# Mutations at the interface between a nanobody and a glycolipid transfer protein domain

## The starting interface

The starting design was a nanobody (VHH) that lay across a helical surface of its target, a glycolipid transfer protein domain-containing protein from asterids. All complexes described here were modelled, and all binding outcomes are predictions rather than measurements. Residues are numbered sequentially along each chain, not by an antibody scheme.

Target sequence: MCTSIFPKRLENKYLSNPSEFNHLYSMVQAEIEAKTAKASSSCTNGLLWLTRAMDFLVELFRNLLEHQDWTMSQACSDSYGKTLKKWHGWLASSSFTVAMKLAPDRKKFLDVIGGTGDANLDIEKFCTNFSPFLEENHNFLASVGMDDLKAS

Starting nanobody: DVQLVESGGGLVQPGGSLRLSCAASGRTSSRTAIGWFRQAPGKAREFVVAIFGDIVIPDAVSLEGRFTISRDNAKNTVYLQINSLRPEDTAVYYCASFRIILDLLNLSGESEVYWGQGTLVTVSS

This is the structural model for those sequences.
């Protein structure tokens, strides 16, 4: 599992191509006009769930920074409750329970993310860089009535 | 590809106990969970508890610890032990098989759910 690459790949997509994200907003607006925005394969659905996944990761990473005495399970459960849980039905929440129980402990997770460097600096940078874009995405999705869809 | 047969339902008095069985047959994968749901008259079907390998997946409301899931791998059977039965536990109980979605960061995911026929539990007041 390539968890040490995941935050960097997301950072690269969000930060290195701002004009591409403006294009995504135009595609969402076109899907709304065509009444295809709620389809599971839509750009709108993709943007919504990516934004929500990033909400979870940012909050998880904040928990790890701010609560050095929390276990990974505590950090994940707190982040999940604040970000994803309200959008999930029994299937998604059951899957999260399994994923949480299979997740590495705190030390192993931070070692994988940090590699040979300082994981706390990488986490802090990720949170700082992505929070403004998440706010912008939520504002846009809310403005077109698409920020409140739920999963099963 | 999965067949589920529930048994063990019936009429019981309040305070009693019941053990439901779910015999599973057919093809399963390493990502398959088996769980219990119930549907009371006039209500939506609700999740009760599931098991995935050795991991128990409780409902967020534990039902006050009255419901315990277990499995017997030799019999390919999952059990639901229900203790201290109350009239509000009256429902059709369904066994279900479903795939755990471990890529939850792609989180609109859907999974096929295979349902048993259900077994009726009636708790008479």
């Amino acid at each position: 599992m390539c968890t040490s690459i995941f935050p960097k790949r997301l950072e690269n997509k969000y930060l290195s191509n701002p004009s591409e994200f403006n294009h995504l907003y135009s595609m969402v607006q076109a899907e709304i006009e065509a009444k295809t925005a709620k389809a599971s394969s839509s750009c709108t659905n993709g943007l919504l769930w990516l934004t929500r996944a990033m909400d979870f990761l940012v909050e998880l990473f904040r928990n790890l920074l701010e609560h050095q005495d929390w276990t990974m399970s505590q950090a994940c459960s707190d982040s999940y409750g604040k970000t994803l849980k309200k959008w999930h039905g029994w299937l998604a929440s059951s899957s999260f329970t399994v994923a949480m129980k299979l997740a590495p402990d705190r030390k192993k997770f931070l070692d994988v993310i940090g590699g040979t460097g300082d994981a706390n600096l990488d986490i802090e940078k990720f949170c700082t860089n992505f929070s403004p874009f998440l706010e912008e995405n939520h504002n846009f999705l809310a403005s077109v009535g698409m920020d409140d869809l739920k999963a099963s | 590809d999965v067949q589920l047969v529930e048994s063990g339902g019936g009429l019981v008095q309040p305070g009693g106990s019941l053990r439901l069985s779910c015999a599973a047959s057919g093809r399963t994968s390493s990502r398959t969970a088996i769980g219990w749901f119930r549907q009371a008259p006039g209500k939506a079907r609700e999740f009760v508890v599931a098991i995935f390998g050795d991991i128990v997946i409780p409902d967020a409301v534990s039902l006050e610890g009255r419901f315990t899931i277990s499995r017997d791998n030799a019999k390919n059977t999952v059990y639901l032990q229900i203790n201290s039965l109350r009239p509000e536990d009256t429902a059709v109980y369904y066994c279900a098989s479903f795939r755990i979605i471990l890529d939850l960061l792609n989180l609109s995911g859907e999974s096929e759910v295979y349902w048993g026929q259900g077994t009726l539990v009636t708790v008479s007041s």

The binder's framework residues F37 and F47, with F98 and V113 of CDR3, surrounded target W90. CDR2 residues F52, I55 and I57 converged on target V98, as did I100 of CDR3. Farther along CDR3, the I101 backbone hydrogen-bonded to target S95, while L107 and S108 rested against target W49.

## CDR2 and CDR3 along the helical face

In trial 1, F98Y/R99P made for an essentially unchanged binder in the prediction. Tyrosine kept the ring against target W90 and L91 and added a hydrogen bond to target S94, while position 99 remained peripheral. Binder S111 lost its contact with target L91, possibly offsetting the new bond. The starting design remained the running best.

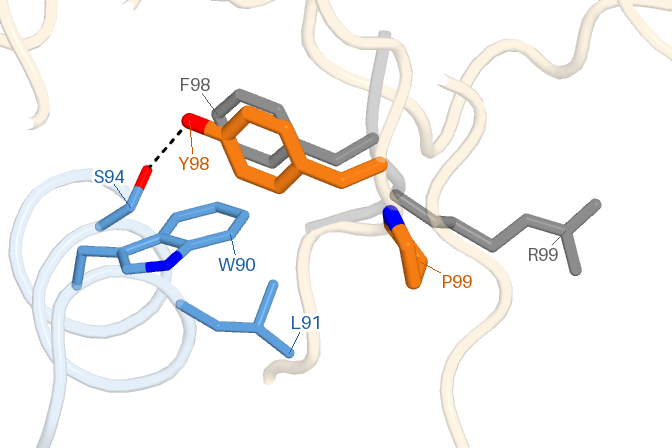
F98Y/R99P beside target W90, L91 and S94, with old side chains gray, new ones orange and target residues blue. Here and below, any dashes link polar atoms that lie close in one sampled model; the text follows the consensus of the predictions, so the two can differ.

Against the running best, I57L/L104F/S111T (trial 2) likely tied on binding and was not kept. In CDR2, L57 still met target S94 and T97 but no longer V98, and I55 lost target L102. In CDR3, F104 gained target A53 and T111 retained target L91. Nonpolar contact seemed to have been redistributed without net benefit.

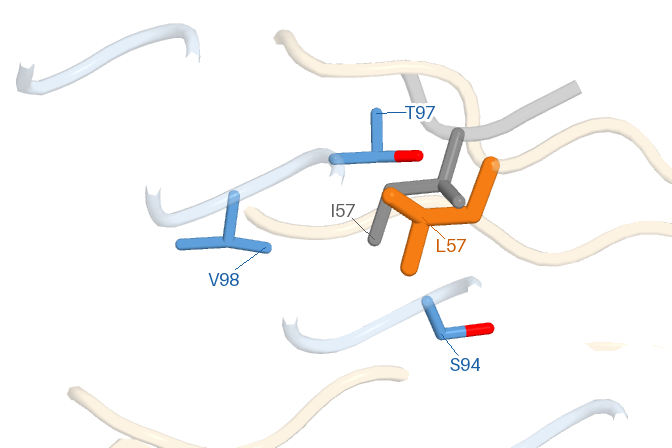
I57L with target S94, T97 and V98.

Computationally, the binder carrying F52I/I100L/L105F (trial 3) bound less favorably than the running best. The smaller I52 only grazed target V98, and binder L102 lost target A99. L100 preserved its predecessor's contacts, and F105 reached target A53, F56 and L57. That added surface apparently did not compensate for looser packing around target V98.

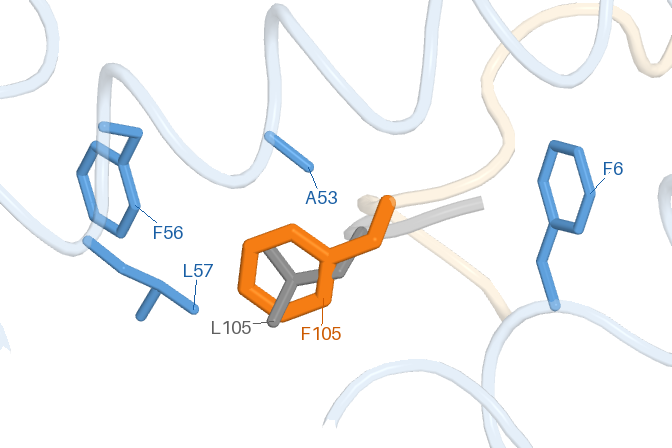
L105F with target F6, A53, F56 and L57.

In trial 4, I55P/I100T greatly weakened the predicted interaction, and the binder could not be placed reliably. Both isoleucines had covered target V98, with I55 also reaching target K101 and L102. A short proline and a more polar threonine would plausibly leave this greasy patch poorly covered.

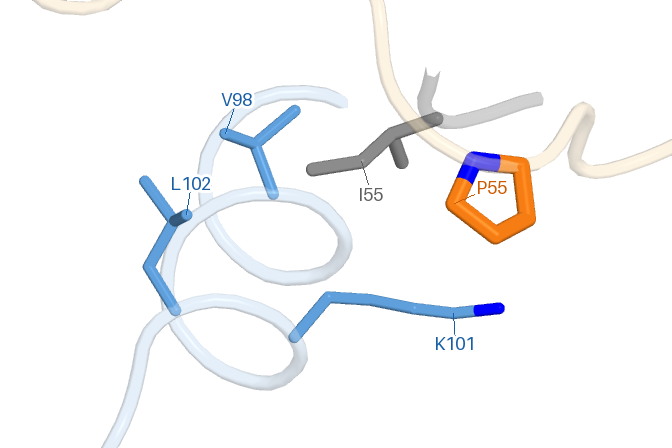
I55P, laid onto the earlier design's pose, with target V98, K101 and L102.

Predicted affinity for I57E/L107A/S111N (trial 5) was severely compromised, and the model settled on no dependable arrangement. Glutamate put a charge where I57 had met target T97 and V98, alanine shortened the side chain lying on target W49 and L84, and asparagine replaced a serine beside target L91. Either loss of hydrophobic bulk could have contributed.

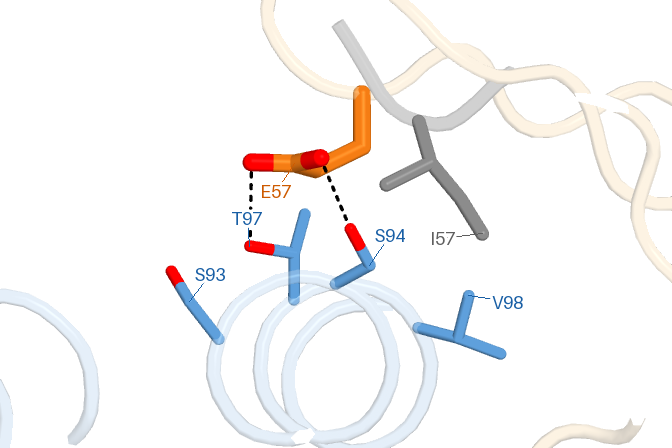
I57E with target S93, S94, T97 and V98.

## CDR3 between W49 and the target's C-terminal end

In trial 6, L107P/S108D/G109S made for a better predicted binder and became the running best. P107 kept target W49 and exchanged target L84 for A151. D108 left target W49 for A151 and hydrogen-bonded to the backbone of target S152, while S109 had no persistent partner. Adding proline and removing glycine may have stiffened CDR3 as it engaged the target's tail.

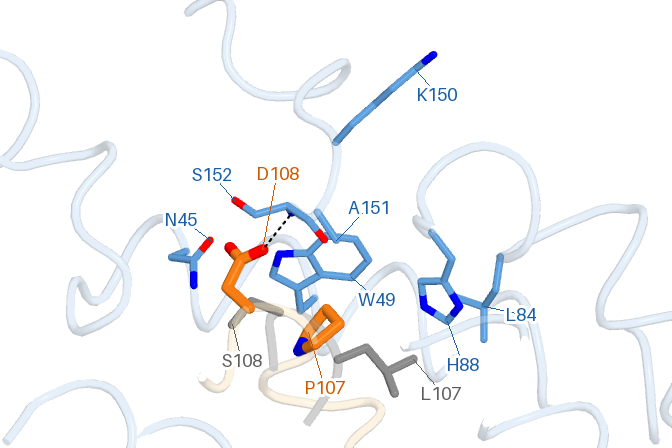
L107P/S108D with target W49, L84, A151 and S152.

Against this new running best, R99W/I100Q/L102Q (trial 7) likely lost by a wide margin, yielding no trustworthy complex. Binder I100 had lain across target S94, S95 and V98, and binder L102 against target F96. Glutamines would bring polar amides into these contacts, while tryptophan added a rigid ring at the marginal position 99. Their separate costs could not be resolved.

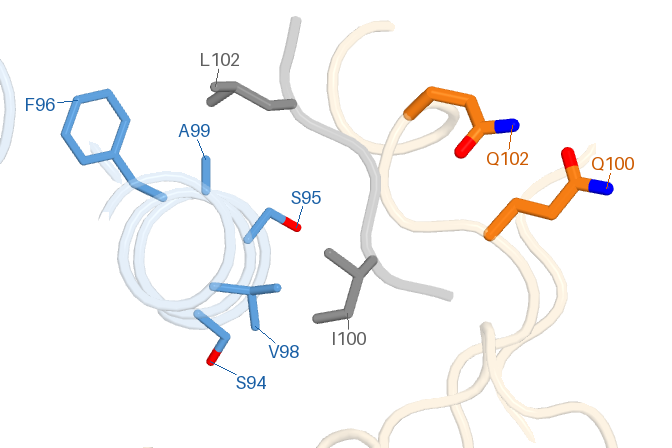
I100Q/L102Q, laid onto the earlier design's pose, with target S94, S95, F96, V98 and A99.

The binder carrying V56I/N106P (trial 8) was computed to bind more favorably than the running best, and replaced it. I56 in CDR2 only brushed target K101. Where N106 had skimmed target S40 and N45, proline now sat against target W49 and A151. P107 moved from those residues to target L91 and A92, and L105 traded target L50 for W49. The consecutive prolines thus appeared to bridge neighboring nonpolar surfaces, although V56I may also have helped.

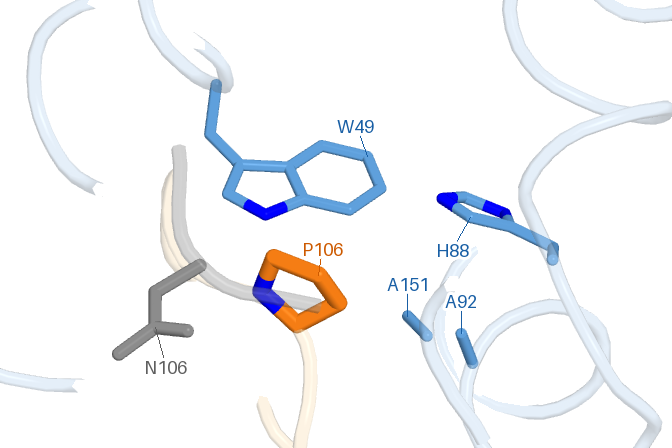
N106P, with the old binder laid onto the new pose, beside target W49, H88, A92 and A151.

In trial 9, F52I/P106D/P107L sharply weakened the modelled interaction. Neither D106 nor L107 maintained contact, L105 left target W49, and I52 again scarcely reached target V98. Framework W115 also lost target W90. Leucine had been accommodated at position 107 in the starting design, so its detachment here suggested a dependence on the surrounding loop's shape.

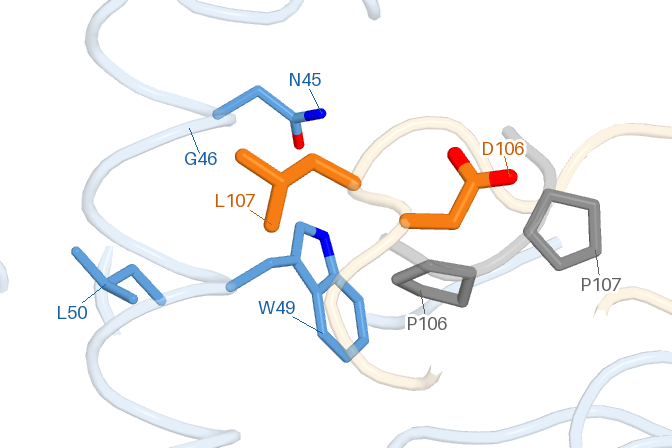
P106D/P107L, with the old binder laid onto the new pose, near target N45, G46, W49 and L50.

## The flanks of CDR3, and CDR1

Predicted affinity for F98Y/R99P/D103S (trial 10) was essentially unaltered, so the mutations were not adopted. Y98 again hydrogen-bonded to target S94, which F98 already touched in this background. P99 remained at the margin, and S103 gave up a faint contact with target M1. The extra hydrogen bond did not guarantee a gain, perhaps because burying a hydroxyl also costs its hydration.

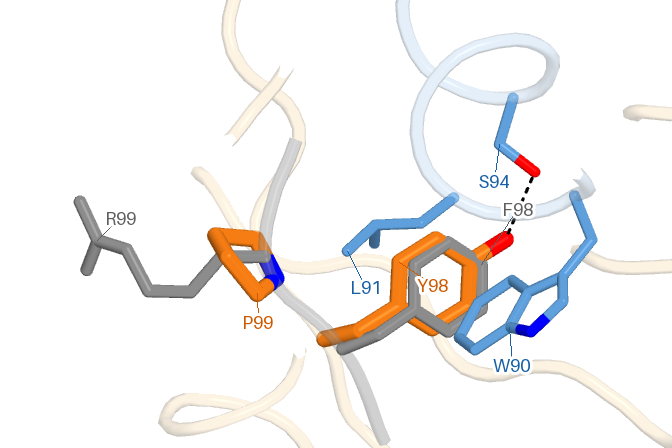
F98Y/R99P with target W90, L91 and S94.

In trial 11, F98L/D108H/S109T made for a far worse predicted binder, whose placement was uncertain. Leucine removed the aromatic ring adjoining target W90, L91 and S94. The other mutations enlarged CDR3 residues that lightly touched target S152. Loss of the ring was a plausible cause, but so was disturbance of the turn beside the prolines.

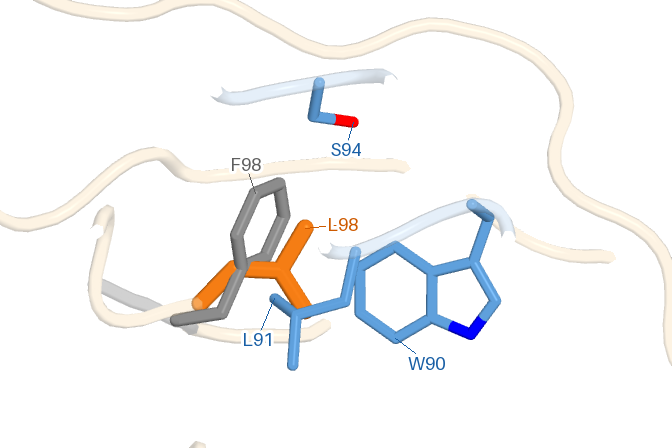
F98L, laid onto the earlier design's pose, with target W90, L91 and S94.

R31G/S111D (trial 12) likely tied with the running best on binding and was set aside. Neither position 31 in CDR1 nor 111 in CDR3 held a lasting contact before or after, which probably explained the tolerance to changes in charge. New contacts from binder L102 to target V98, and from L104 to target A53 and F56, brought no evident advantage.

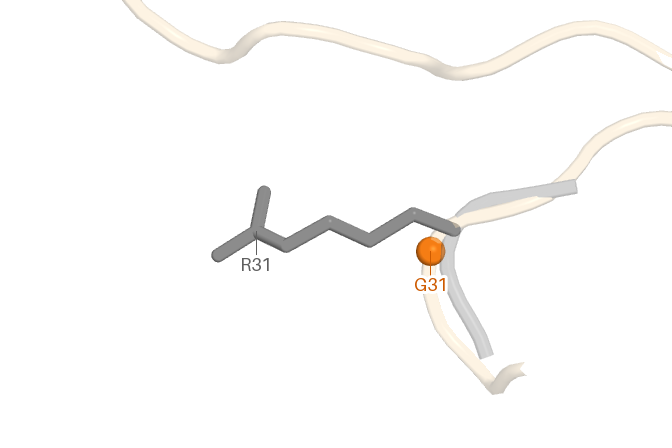
R31G, with no target residue close enough to be drawn.

Computationally, the binder carrying F98Y/R99P/L104P (trial 13) bound more favorably than the running best and was carried forward. Y98 formed its hydrogen bond to target S94, and V113 gained target L91, while I100 lost target S94. Like the leucine before it, P104 touched the target only lightly, now at F6 and W49. Comparison with trial 10 pointed to L104P, perhaps through loop stiffening, but D103S had been present there and L104P was never tested alone.

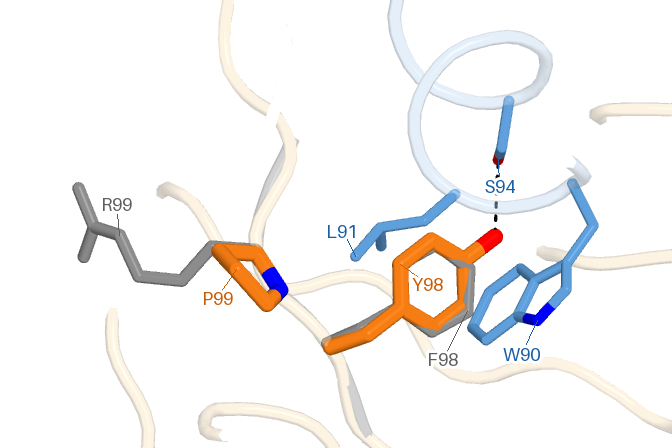
F98Y/R99P with target W90, L91 and S94.

## The V98 patch and the CDR3 anchors

In trial 14, F52I/I55R/I101N greatly weakened the predicted interaction and left the binding geometry unresolved. Besides removing the ring over target V98, it placed arginine where I55 had met target K101 and L102, possibly bringing like charges together. I101 had bonded to target S95 through its backbone, so the effect of asparagine there was less clear.

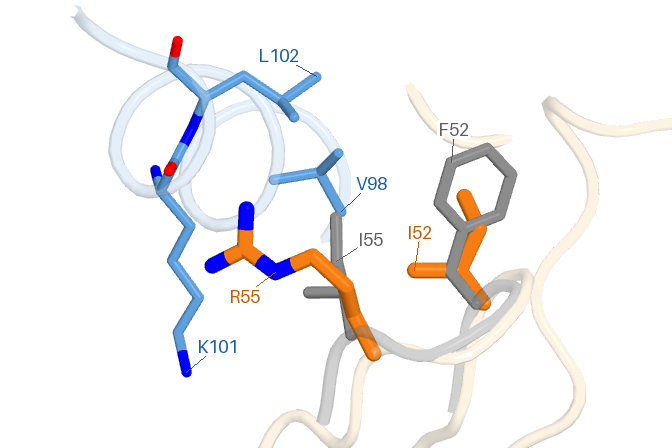
F52I/I55R, laid onto the earlier design's pose, with target V98, K101 and L102.

Predicted affinity for I55Y/I57R/P107V (trial 15) was heavily compromised. The binder moved, and all three positions disengaged: 55 from target K101 and L102, 57 from target S94, T97 and V98, and 107 from target L91, A92 and S152. Y98 also lost target W90 and its bond to target S94. Larger, more polar CDR2 side chains may have fitted poorly, and new backbone bonds from CDR3 to target S95 and H88 did not compensate.

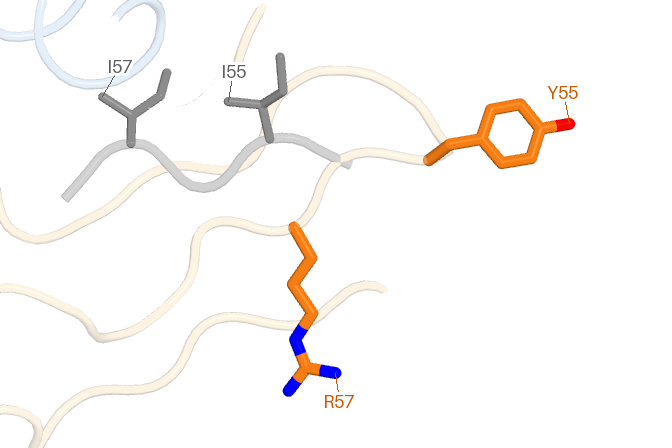
I55Y/I57R, with the old binder laid onto the new pose and no target residue close enough to be drawn.

In trial 16, Y98F/I100E/L105M made for a much poorer predicted binder with no credible docked position. F98 lacked the hydroxyl that bonded to target S94, and flexible methionine replaced the leucine on target W49. Since earlier designs had accommodated F98, the likelier liability was the charge of E100 in a site formed by target S95 and V98.

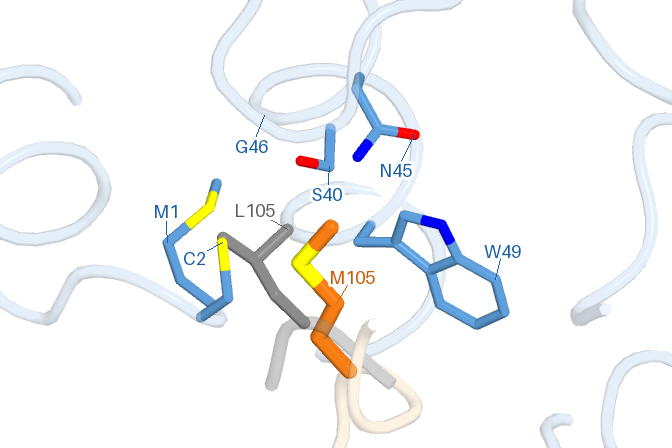
L105M with target M1, C2, S40, N45, G46 and W49.

Against the running best, I101H/P106L/E110W (trial 17) likely lost heavily on binding. H101 preserved the backbone bond to target S95, but L106 left target W49 and A151, and W110 lost the packing and hydrogen bond that glutamate had made with target W90. The binder shifted, also releasing L105 from target W49 and P107 from target L91 and A92. This was consistent with P106 organizing its neighbors, though E110W confounded the inference.

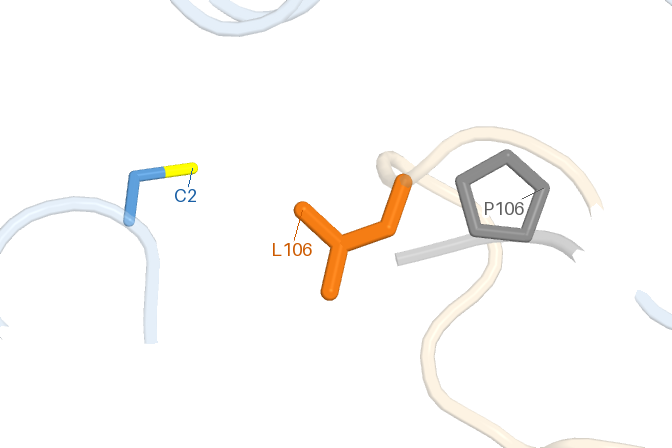
P106L, with the old binder laid onto the new pose, near target C2.

The binder carrying I101F/L102I/E110K (trial 18) was computed to bind far less favorably than the running best. The backbone bond to target S95 survived again, but the β-branched I102 lost target V98 and only grazed A99. K110, which cannot accept a hydrogen bond as glutamate can, disengaged from target W90. Contacts from binder residues 106–108 to target A151 and S152 also disappeared, suggesting a disturbance that spread along the loop.

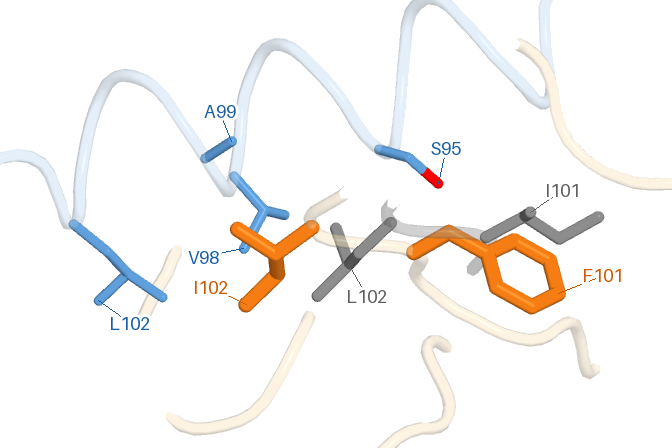
I101F/L102I with target S95, V98, A99 and L102.

## What the target favored

The best design overall came from trial 13 and carried V56I/F98Y/R99P/L104P/N106P/L107P/S108D/G109S. It was predicted to bind far better than the starting nanobody, with a confidently modelled interface.

Final nanobody: DVQLVESGGGLVQPGGSLRLSCAASGRTSSRTAIGWFRQAPGKAREFVVAIFGDIIIPDAVSLEGRFTISRDNAKNTVYLQINSLRPEDTAVYYCASYPIILDPLPPDSESEVYWGQGTLVTVSS

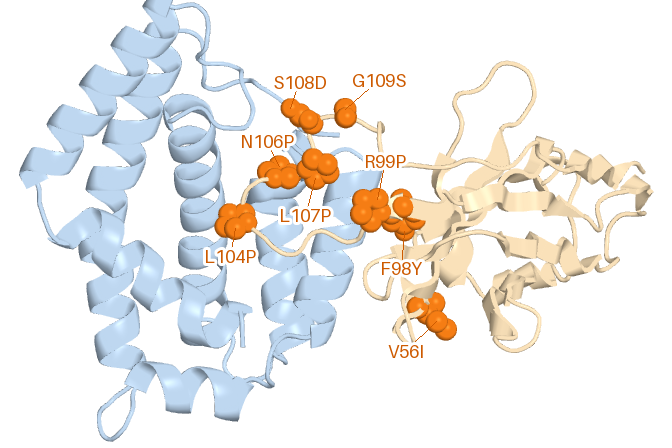
The final complex, with the target pale blue, the binder pale orange and side chains that differ from the start as orange spheres.

Because mutations were always tested in groups, preferences at single positions remained inferences. Around target W90, the predictions favored an enclosure of binder F37, V113 and W115, with glutamate at 110 and an aromatic ring at 98, where tyrosine could also bond to target S94. The patch around target V98 was best served by phenylalanine at 52, isoleucines at 55, 57 and 100, and leucine at 102, alongside the backbone bond from 101 to target S95.

Between target W49 and the C-terminal tail, the predictions favored L105 followed by prolines at 106 and 107, with the backbone of residues 107–109 bonding to target S152. Proline also suited the peripheral positions 99 and 104, whereas 31 and 111 appeared permissive. The changes to avoid, on this computed evidence, were polar or charged side chains at 55, 57 and 100, loss of the rings at 52 and 98, and replacement of P106, P107 or E110.